The starting design was a 121-residue nanobody (VHH) that sat against a helical face of its target, a bAvd-like domain-containing protein from Bacillota. All structures and binding effects described here were predicted by computation, and none was measured in a laboratory.

Target sequence, which may be a single domain of the protein: MESNKSNLVIYQKYMELIEYTNNILRKYPKSETFALVKECKSTLYAGLRLLIYAIKAYQKNDKLKYLNELDTNLHILKVHIRLSYKYKYISMQNYQTWSSLITNICNMLGGWINSCQKR

Starting nanobody: EVQLVESGGGVVQPGRSLRLSCAASGFTLSSYFMHWVRQAPGKGLEWIGNIEDDGFTIYNPSLKSLVTISRDDSTNTLYLQMNSLRAEDTAIYYCARGDFIGPGKGLRYYWGKGTLVTVSS

Co-folded model of the target and the binder:
């Protein structure tokens, strides 16, 4: 019940991340379809699953488990986009936008984790 | 009340190194992307680089070999290490906090007041 508006906001931001990620990945070379593109999408949608489990969990320990796994998934996604930038699949501007989207979610997640730990 | 206070500027000789500091208050550095930017006399702003929330850095390609950005989260302080300074590095150096405002909209910046570095040739 607490932070229903906060749950809606983080869910909305995650959906924005999904849309942005899918749009960028369309431009990757075909050789990456079953490599970096697949890894990015897999990590992205596994994170969505974790987010929904965290929203639905009411046991503190289960909720913290999902939140920590989601945080790890987001950091893995940061590595994927850094590789994308290194390989020149995306511009510096695309990288900075994509990284900022991820970090915005990480910040909200950190606040959520801290709130759960204080209970 | 976001505040950014740069320090460590001054007069230095060519070929020397200098480390600038940026003390942040009103927010936690590790929650934001932090930037260094400089403005030489009579010139526009030149982006030096940034450091992300987890410590990853990106630099202006023309300055990449000359600068290093770091931070100390325990003191909430951002640093710029500059090496092999030349007269053309004379500028006001600013730190800035970048706030993401949306896809396609970019960043909003909150600026410090700057610190002057003069490299005498």
């Amino acid at each position: 019940m607490e932070s229903n508006k906060s749950n809606l906001v983080i869910y909305q931001k995650y959906m924005e991340l999904i849309e942005y990620t899918n749009n960028i990945l369309r431009k990757y070379p075909k050789s990456e379809t079953f490599a970096l593109v697949k890894e990015c999408k897999s990590t992205l949608y596994a994170g969505l699953r974790l987010l929904i489990y965290a929203i639905k969990a009411y046991q503190k320990n289960d909720k913290l488990k999902y939140l920590n796994e989601l945080d790890t998934n987001l950091h893995i996604l940061k590595v994927h986009i850094r590789l994308s930038y290194k390989y020149k699949y995306i511009s510096m501007q695309n990288y900075q936008t994509w990284s900022s989207l991820i970090t915005n979610i990480c910040n909200m997640l950190g606040g959520w984790i801290n709130s759960c730990q204080k209970r | 009340e976001v505040q950014l206070v740069e320090s460590g500027g001054g007069v230095v000789q060519p070929g020397r190194s200098l480390r600038l500091s940026c003390a942040a208050s009103g927010f936690t550095l590790s929650s934001y992307f932090m930037h260094w930017v400089r403005q030489a006399p009579g010139k526009g702003l030149e982006w030096i680089g940034n450091i992300e929330d987890d410590g990853f850095t990106i630099y202006n390609p023309s300055l990449k070999s000359l600068v290093t950005i770091s931070r100390d989260d325990s003191t909430n302080t951002l640093y710029l290490q500059m090496n092999s300074l030349r007269a053309e590095d004379t500028a006001i150096y600013y730190c800035a906090r970048g706030d993401f405002i949306g896809p396609g909209k970019g960043l909003r910046y909150y600026w410090g007041k700057g610190t002057l570095v003069t490299v005498s040739s």

Numbering runs sequentially along each chain and follows no antibody scheme. All mutations were in the binder, and target residues are marked as such.

CDR2 presented an acidic cluster: E52 and D54 formed salt bridges with target R82, and D53 with target K78. E52 also hydrogen-bonded to target Y95 and S99. Nearby, F56 lay against target R82 and Y95, I58 against target Y85, M92 and Y95, and framework W47 against target M92. In CDR1, F33 covered target S99, S100 and T103. In CDR3, F100 rested on target T97, S100 and L101, and P103 on target L101.

Round 1 combined N50->G and F56->L in CDR2 with P103->H in CDR3, and ranked worse than the start. The variant could not be placed reliably, so its contacts were unknown. N50 had only grazed target Q96. Losing the F56 ring or the rigid proline may have mattered, but the effects could not be separated.

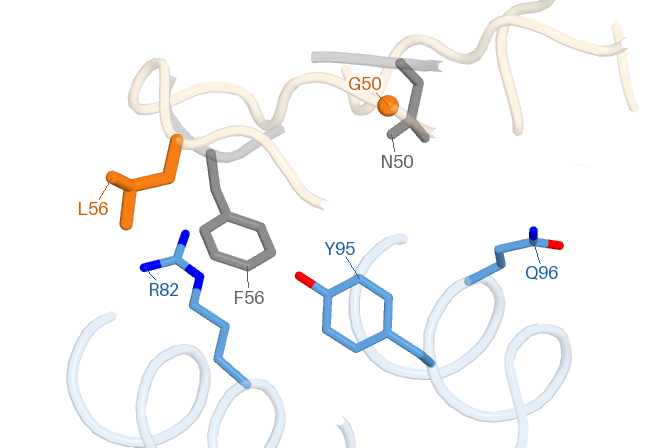
F56->L and N50->G beside target R82, Y95 and Q96, with old side chains gray, new ones orange and target residues blue. Only one of the repeated predictions is pictured each time, with dashes for its possible hydrogen bonds; a bond that most other predictions lack is treated as absent in the text.

In round 2, with N50->D, E52->Y and D54->S, predicted affinity decreased sharply. No dependable binding mode emerged. Both acids that had paired with target R82 were gone, a plausible cause, although no single mutation could be blamed.

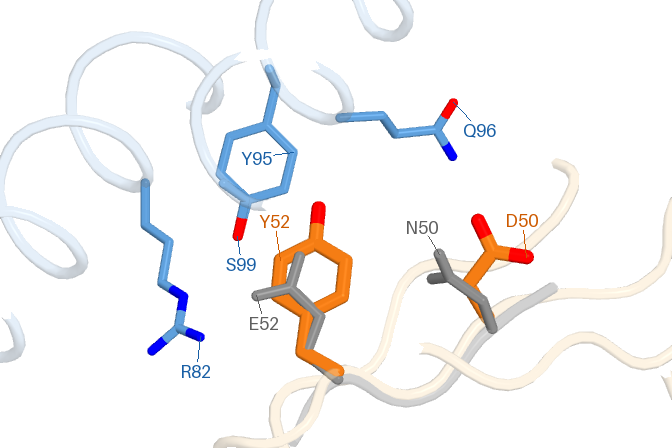
E52->Y and N50->D, laid onto the earlier design's pose, with target R82, Y95, Q96 and S99.

Round 3 tried F33->I and scored level with the incumbent, the best design so far, which was retained. Isoleucine kept target S99 but no longer reached target S100 or T103. H35 and N50 gained contacts with target Q96 and Y95 respectively, while E52 and F56 each lost some, so the shifts may have cancelled out.

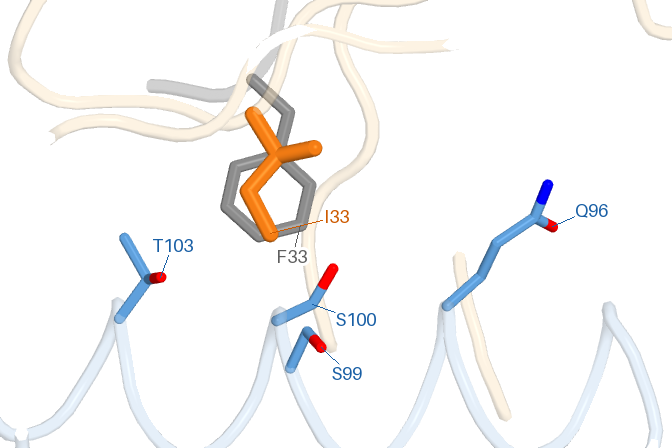
F33->I with target Q96, S99, S100 and T103.

F100->Y, in round 4, scored below the incumbent. It added only a hydroxyl to the ring lying on target T97, S100 and L101, yet the binder's placement became uncertain, leaving no contacts to explain the result.

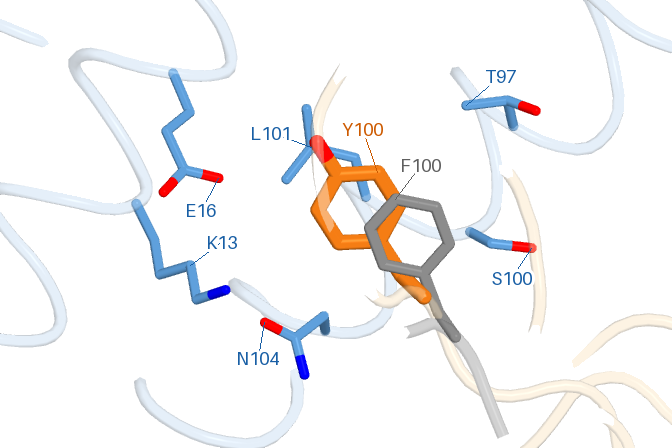
F100->Y with target K13, E16, T97, S100, L101 and N104.

Round 5 paired S31->L in CDR1 with D54->S, and the modelled interface deteriorated. Position 31 went from a faint touch on target N107 to a backbone hydrogen bond. However, S54 offered target R82 only a hydrogen bond, and E52 moved its salt bridge to target K78. Leaving the arginine without its charged partners probably outweighed the gain.

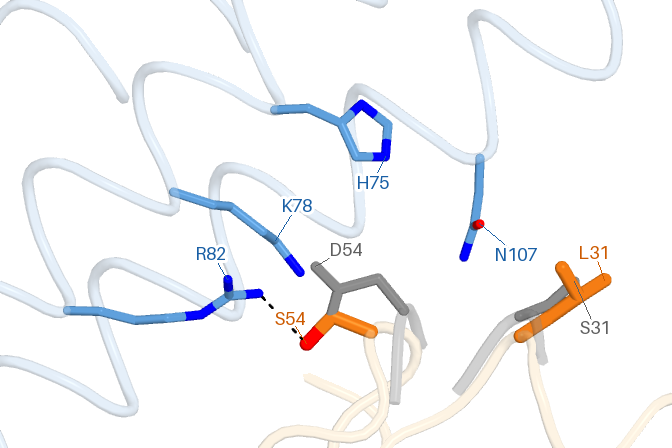
D54->S and S31->L with target H75, K78, R82 and N107.

Round 6, F33->E, ranked far worse and gave no trustworthy pose. The ring had covered the uncharged target residues S99, S100 and T103, where a carboxylate would presumably shed water without finding a compensating charge.

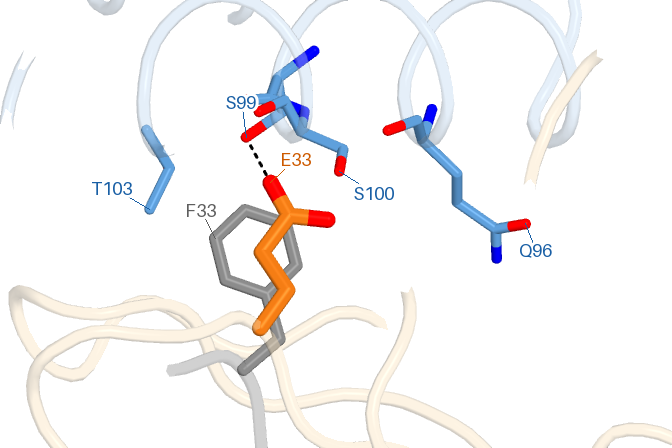
F33->E with target Q96, S99, S100 and T103.

With D99->N in CDR3, round 7 saw predicted affinity decrease. Neither side chain touched the target steadily, but neighbouring F100 lost its contact with target T97. The aspartate may have helped to shape the loop.

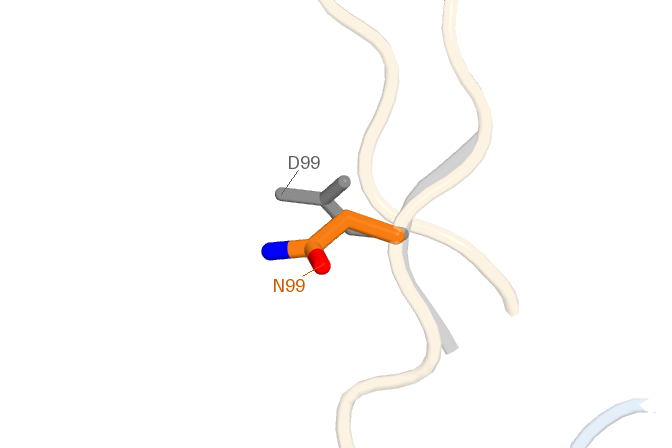
D99->N, with no target residue close enough to be drawn.

Round 8 brought S31->N, D53->L and F56->E, and scored far below the incumbent. The complex could not be modelled with confidence. The mutations removed the acid facing target K78 and the ring against target R82 and Y95, and either loss could have been costly.

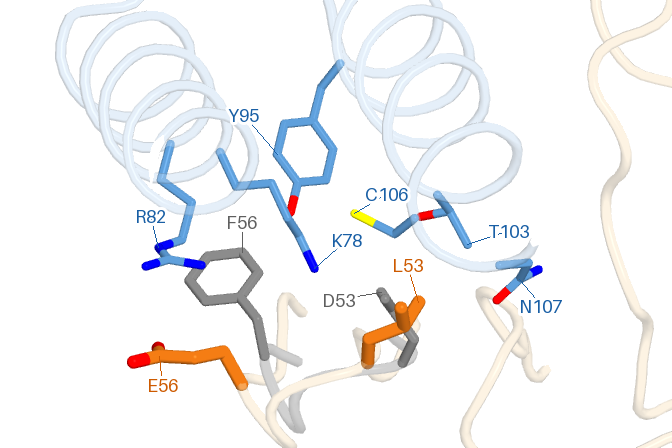
D53->L and F56->E with target K78, R82, Y95, T103, C106 and N107.

D53->T, F56->E and I58->F made up round 9, which ranked far worse, again without a settled pose. As in round 8, the design lost D53 and put another acid into an already acidic loop. Phenylalanine may also have crowded target Y85, M92 and Y95.

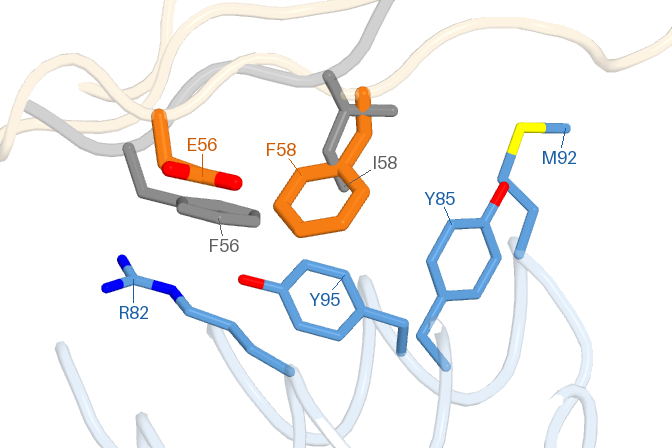
I58->F and F56->E with target R82, Y85, M92 and Y95.

Round 10 tested S31->G with I58->L, and the modelled interface improved. G31 made a backbone hydrogen bond to target N107, while L58 kept the hydrophobic contacts with target Y85, M92 and Y95 and also reached target Q96. Either could have helped, and both passed into the new incumbent.

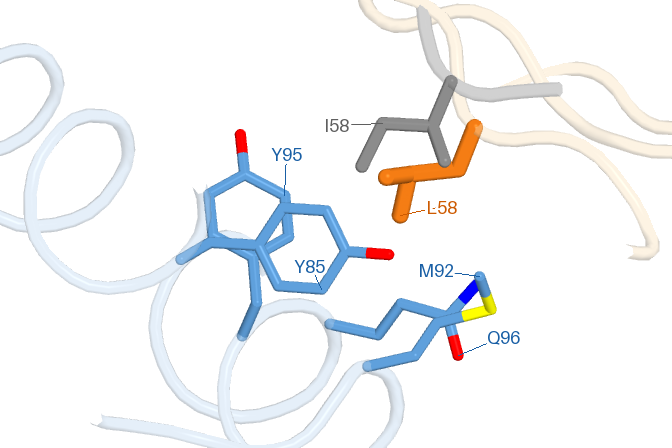
I58->L with target Y85, M92, Y95 and Q96.

In round 11, E52->D and D53->T scored below that design. The shorter D52 still engaged target R82 and hydrogen-bonded to target Y95, but lost its packing there and its bond to target S99. T53 contacted target T103 and offered target K78 a hydrogen bond in place of a salt bridge. Reduced reach and reduced charge may both have counted.

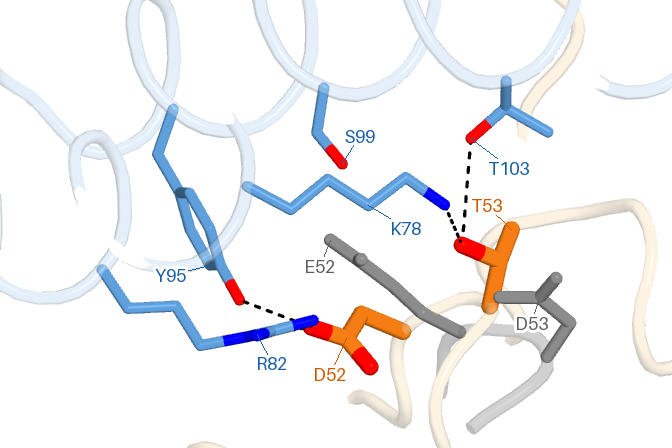
E52->D and D53->T with target K78, R82, Y95, S99 and T103.

Round 12 combined G31->K, F56->Y and F100->Y, and predicted affinity increased, so all three were carried forward. K31 kept the backbone bond, and Y56 stayed on target R82 while leaving target Y95. Y100 retained the ring's packing and added a hydrogen bond to target E16. Around them, F33 and N50 engaged target Y95 and H35 met target Q96, although F33, L58 and P103 each gave up a contact. F100->Y alone had ranked worse, so its value may have depended on the accompanying mutations.

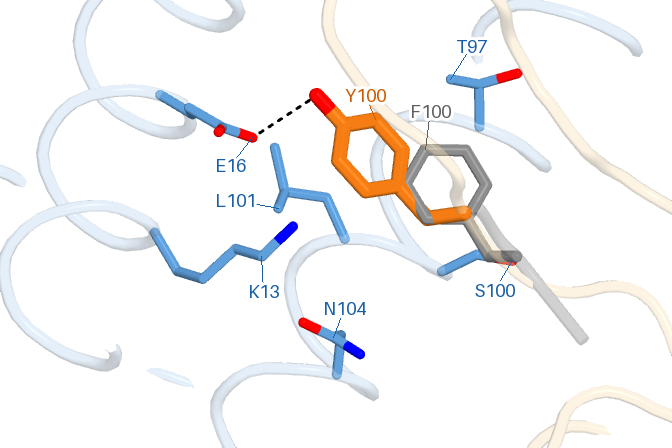
F100->Y with target K13, E16, T97, S100, L101 and N104.

K31->D, in round 13, left predicted affinity about unchanged, and K31 stayed. The bond to target N107 survived, and D54 picked up target H75. A bond made through the backbone would explain why reversing the charge mattered so little.

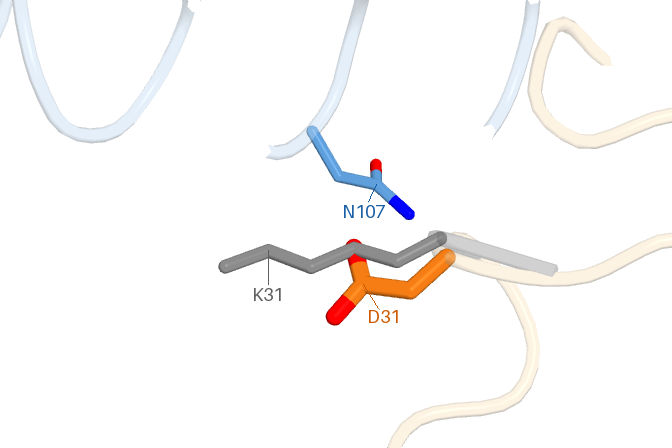
K31->D with target N107.

Round 14 introduced D53->H, L58->I and P103->Y, and the modelled interface deteriorated greatly. H53 kept the contacts that D53 by then made with target T103, but lost the salt bridge to target K78. I58 touched the same residues as leucine. Y103 extended beyond the proline's contact with target E16 to target E19, Y20 and N23. That wider footprint did not rescue the design, and the lost charge pair was one likely cause.

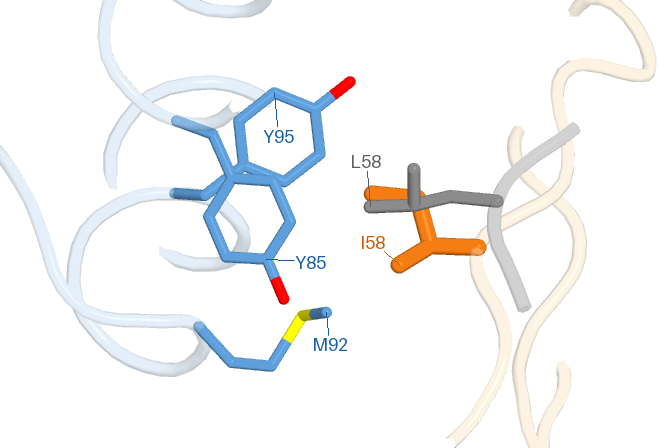
L58->I with target Y85, M92 and Y95.

Round 15, D53->L with L107->Y in CDR3, ranked worse. L53 still leaned on target T103 but could neither hydrogen-bond to it nor pair with target K78. Y107 only skimmed target Q96 and T97, where leucine had packed. The result again suggested a need for the acid at 53, though it did not isolate it.

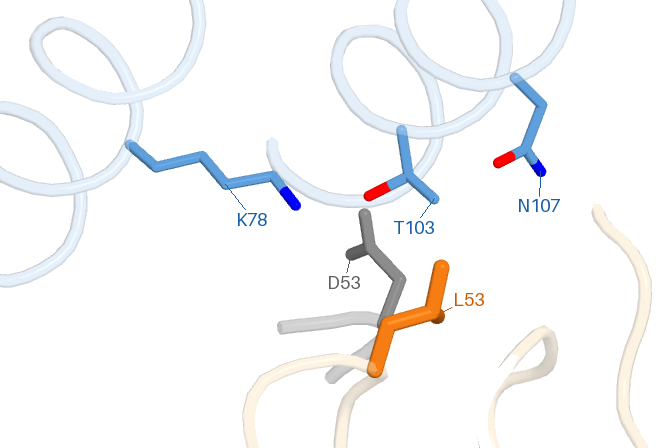
D53->L with target K78, T103 and N107.

With D54->Y in round 16, predicted affinity decreased. The tyrosine lay against target H75 instead of pairing with target R82, and E52 lost its bond to target S99. Aromatic packing was apparently a poor substitute for charge here.

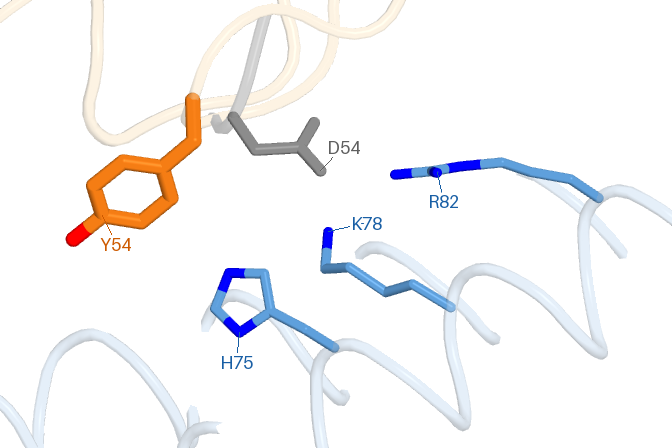
D54->Y with target H75, K78 and R82.

Round 17 tested E52->D alone, which scored below the incumbent. Glutamate had bridged target K78 and R82 and hydrogen-bonded to target Y95 and S99. Aspartate kept only target R82, although D54 took up target K78. With the charge unchanged, side-chain length was the likely difference.

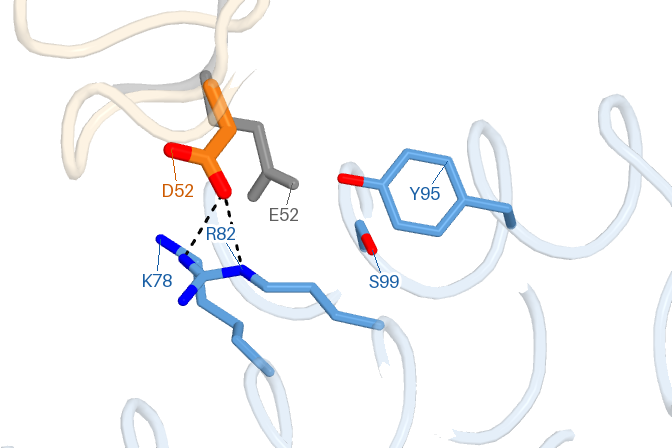
E52->D with target K78, R82, Y95 and S99.

I101->D in CDR3 ranked better in round 18 and was kept. Neither residue made a lasting contact with the target, and the only other change was that L107 left target T97. The contacts did not explain the gain.

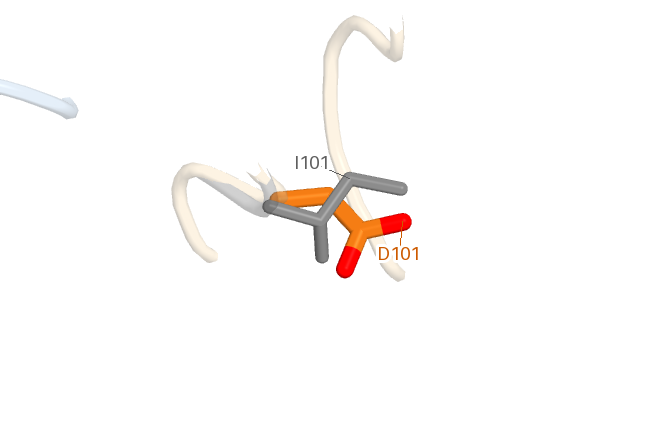
I101->D, with no target residue close enough to be drawn.

Round 19 tried L58->V, which scored above the incumbent and replaced it. Valine held target Y85 and Y95 but released target M92, while F33 gained target Q96. The smaller side chain may have let the binder settle more comfortably against the helix.

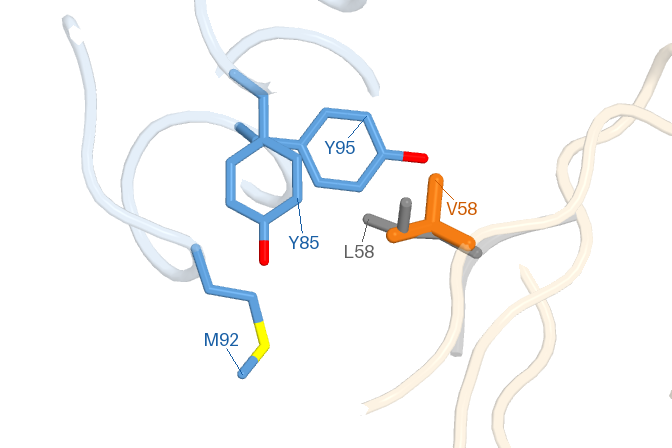
L58->V with target Y85, M92 and Y95.

The round 19 design was the best overall, ranking far better than the start with a confidently predicted interface. Its net mutations were S31->K, F56->Y, I58->V, F100->Y and I101->D.

Final nanobody: EVQLVESGGGVVQPGRSLRLSCAASGFTLSKYFMHWVRQAPGKGLEWIGNIEDDGYTVYNPSLKSLVTISRDDSTNTLYLQMNSLRAEDTAIYYCARGDYDGPGKGLRYYWGKGTLVTVSS

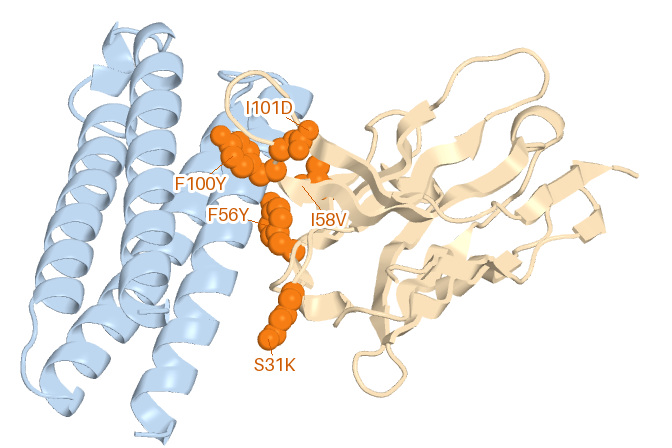
The whole final complex, with the target pale blue, the binder pale orange and side chains that differ from the start as orange spheres.

Against this target, the predictions favored an acidic CDR2 facing target K78 and R82, with glutamate at 52 for its reach and aspartates at 53 and 54. Beside it, they favored an aromatic ring at 56 against target R82 and a compact aliphatic residue at 58, preferably valine, against target Y85 and Y95. Position 33 suited a hydrophobic side chain, and position 100 a ring on target T97, S100 and L101, with tyrosine favored only alongside other mutations. Position 31 bonded through its backbone and tolerated either charge, while aspartate was preferred at 99 and 101 despite making no steady contact. The changes to avoid were shortening E52, removing the CDR2 acids and putting glutamate at 33. Glutamate at 56 and phenylalanine at 58 were also disfavored, though they were tried only in combinations.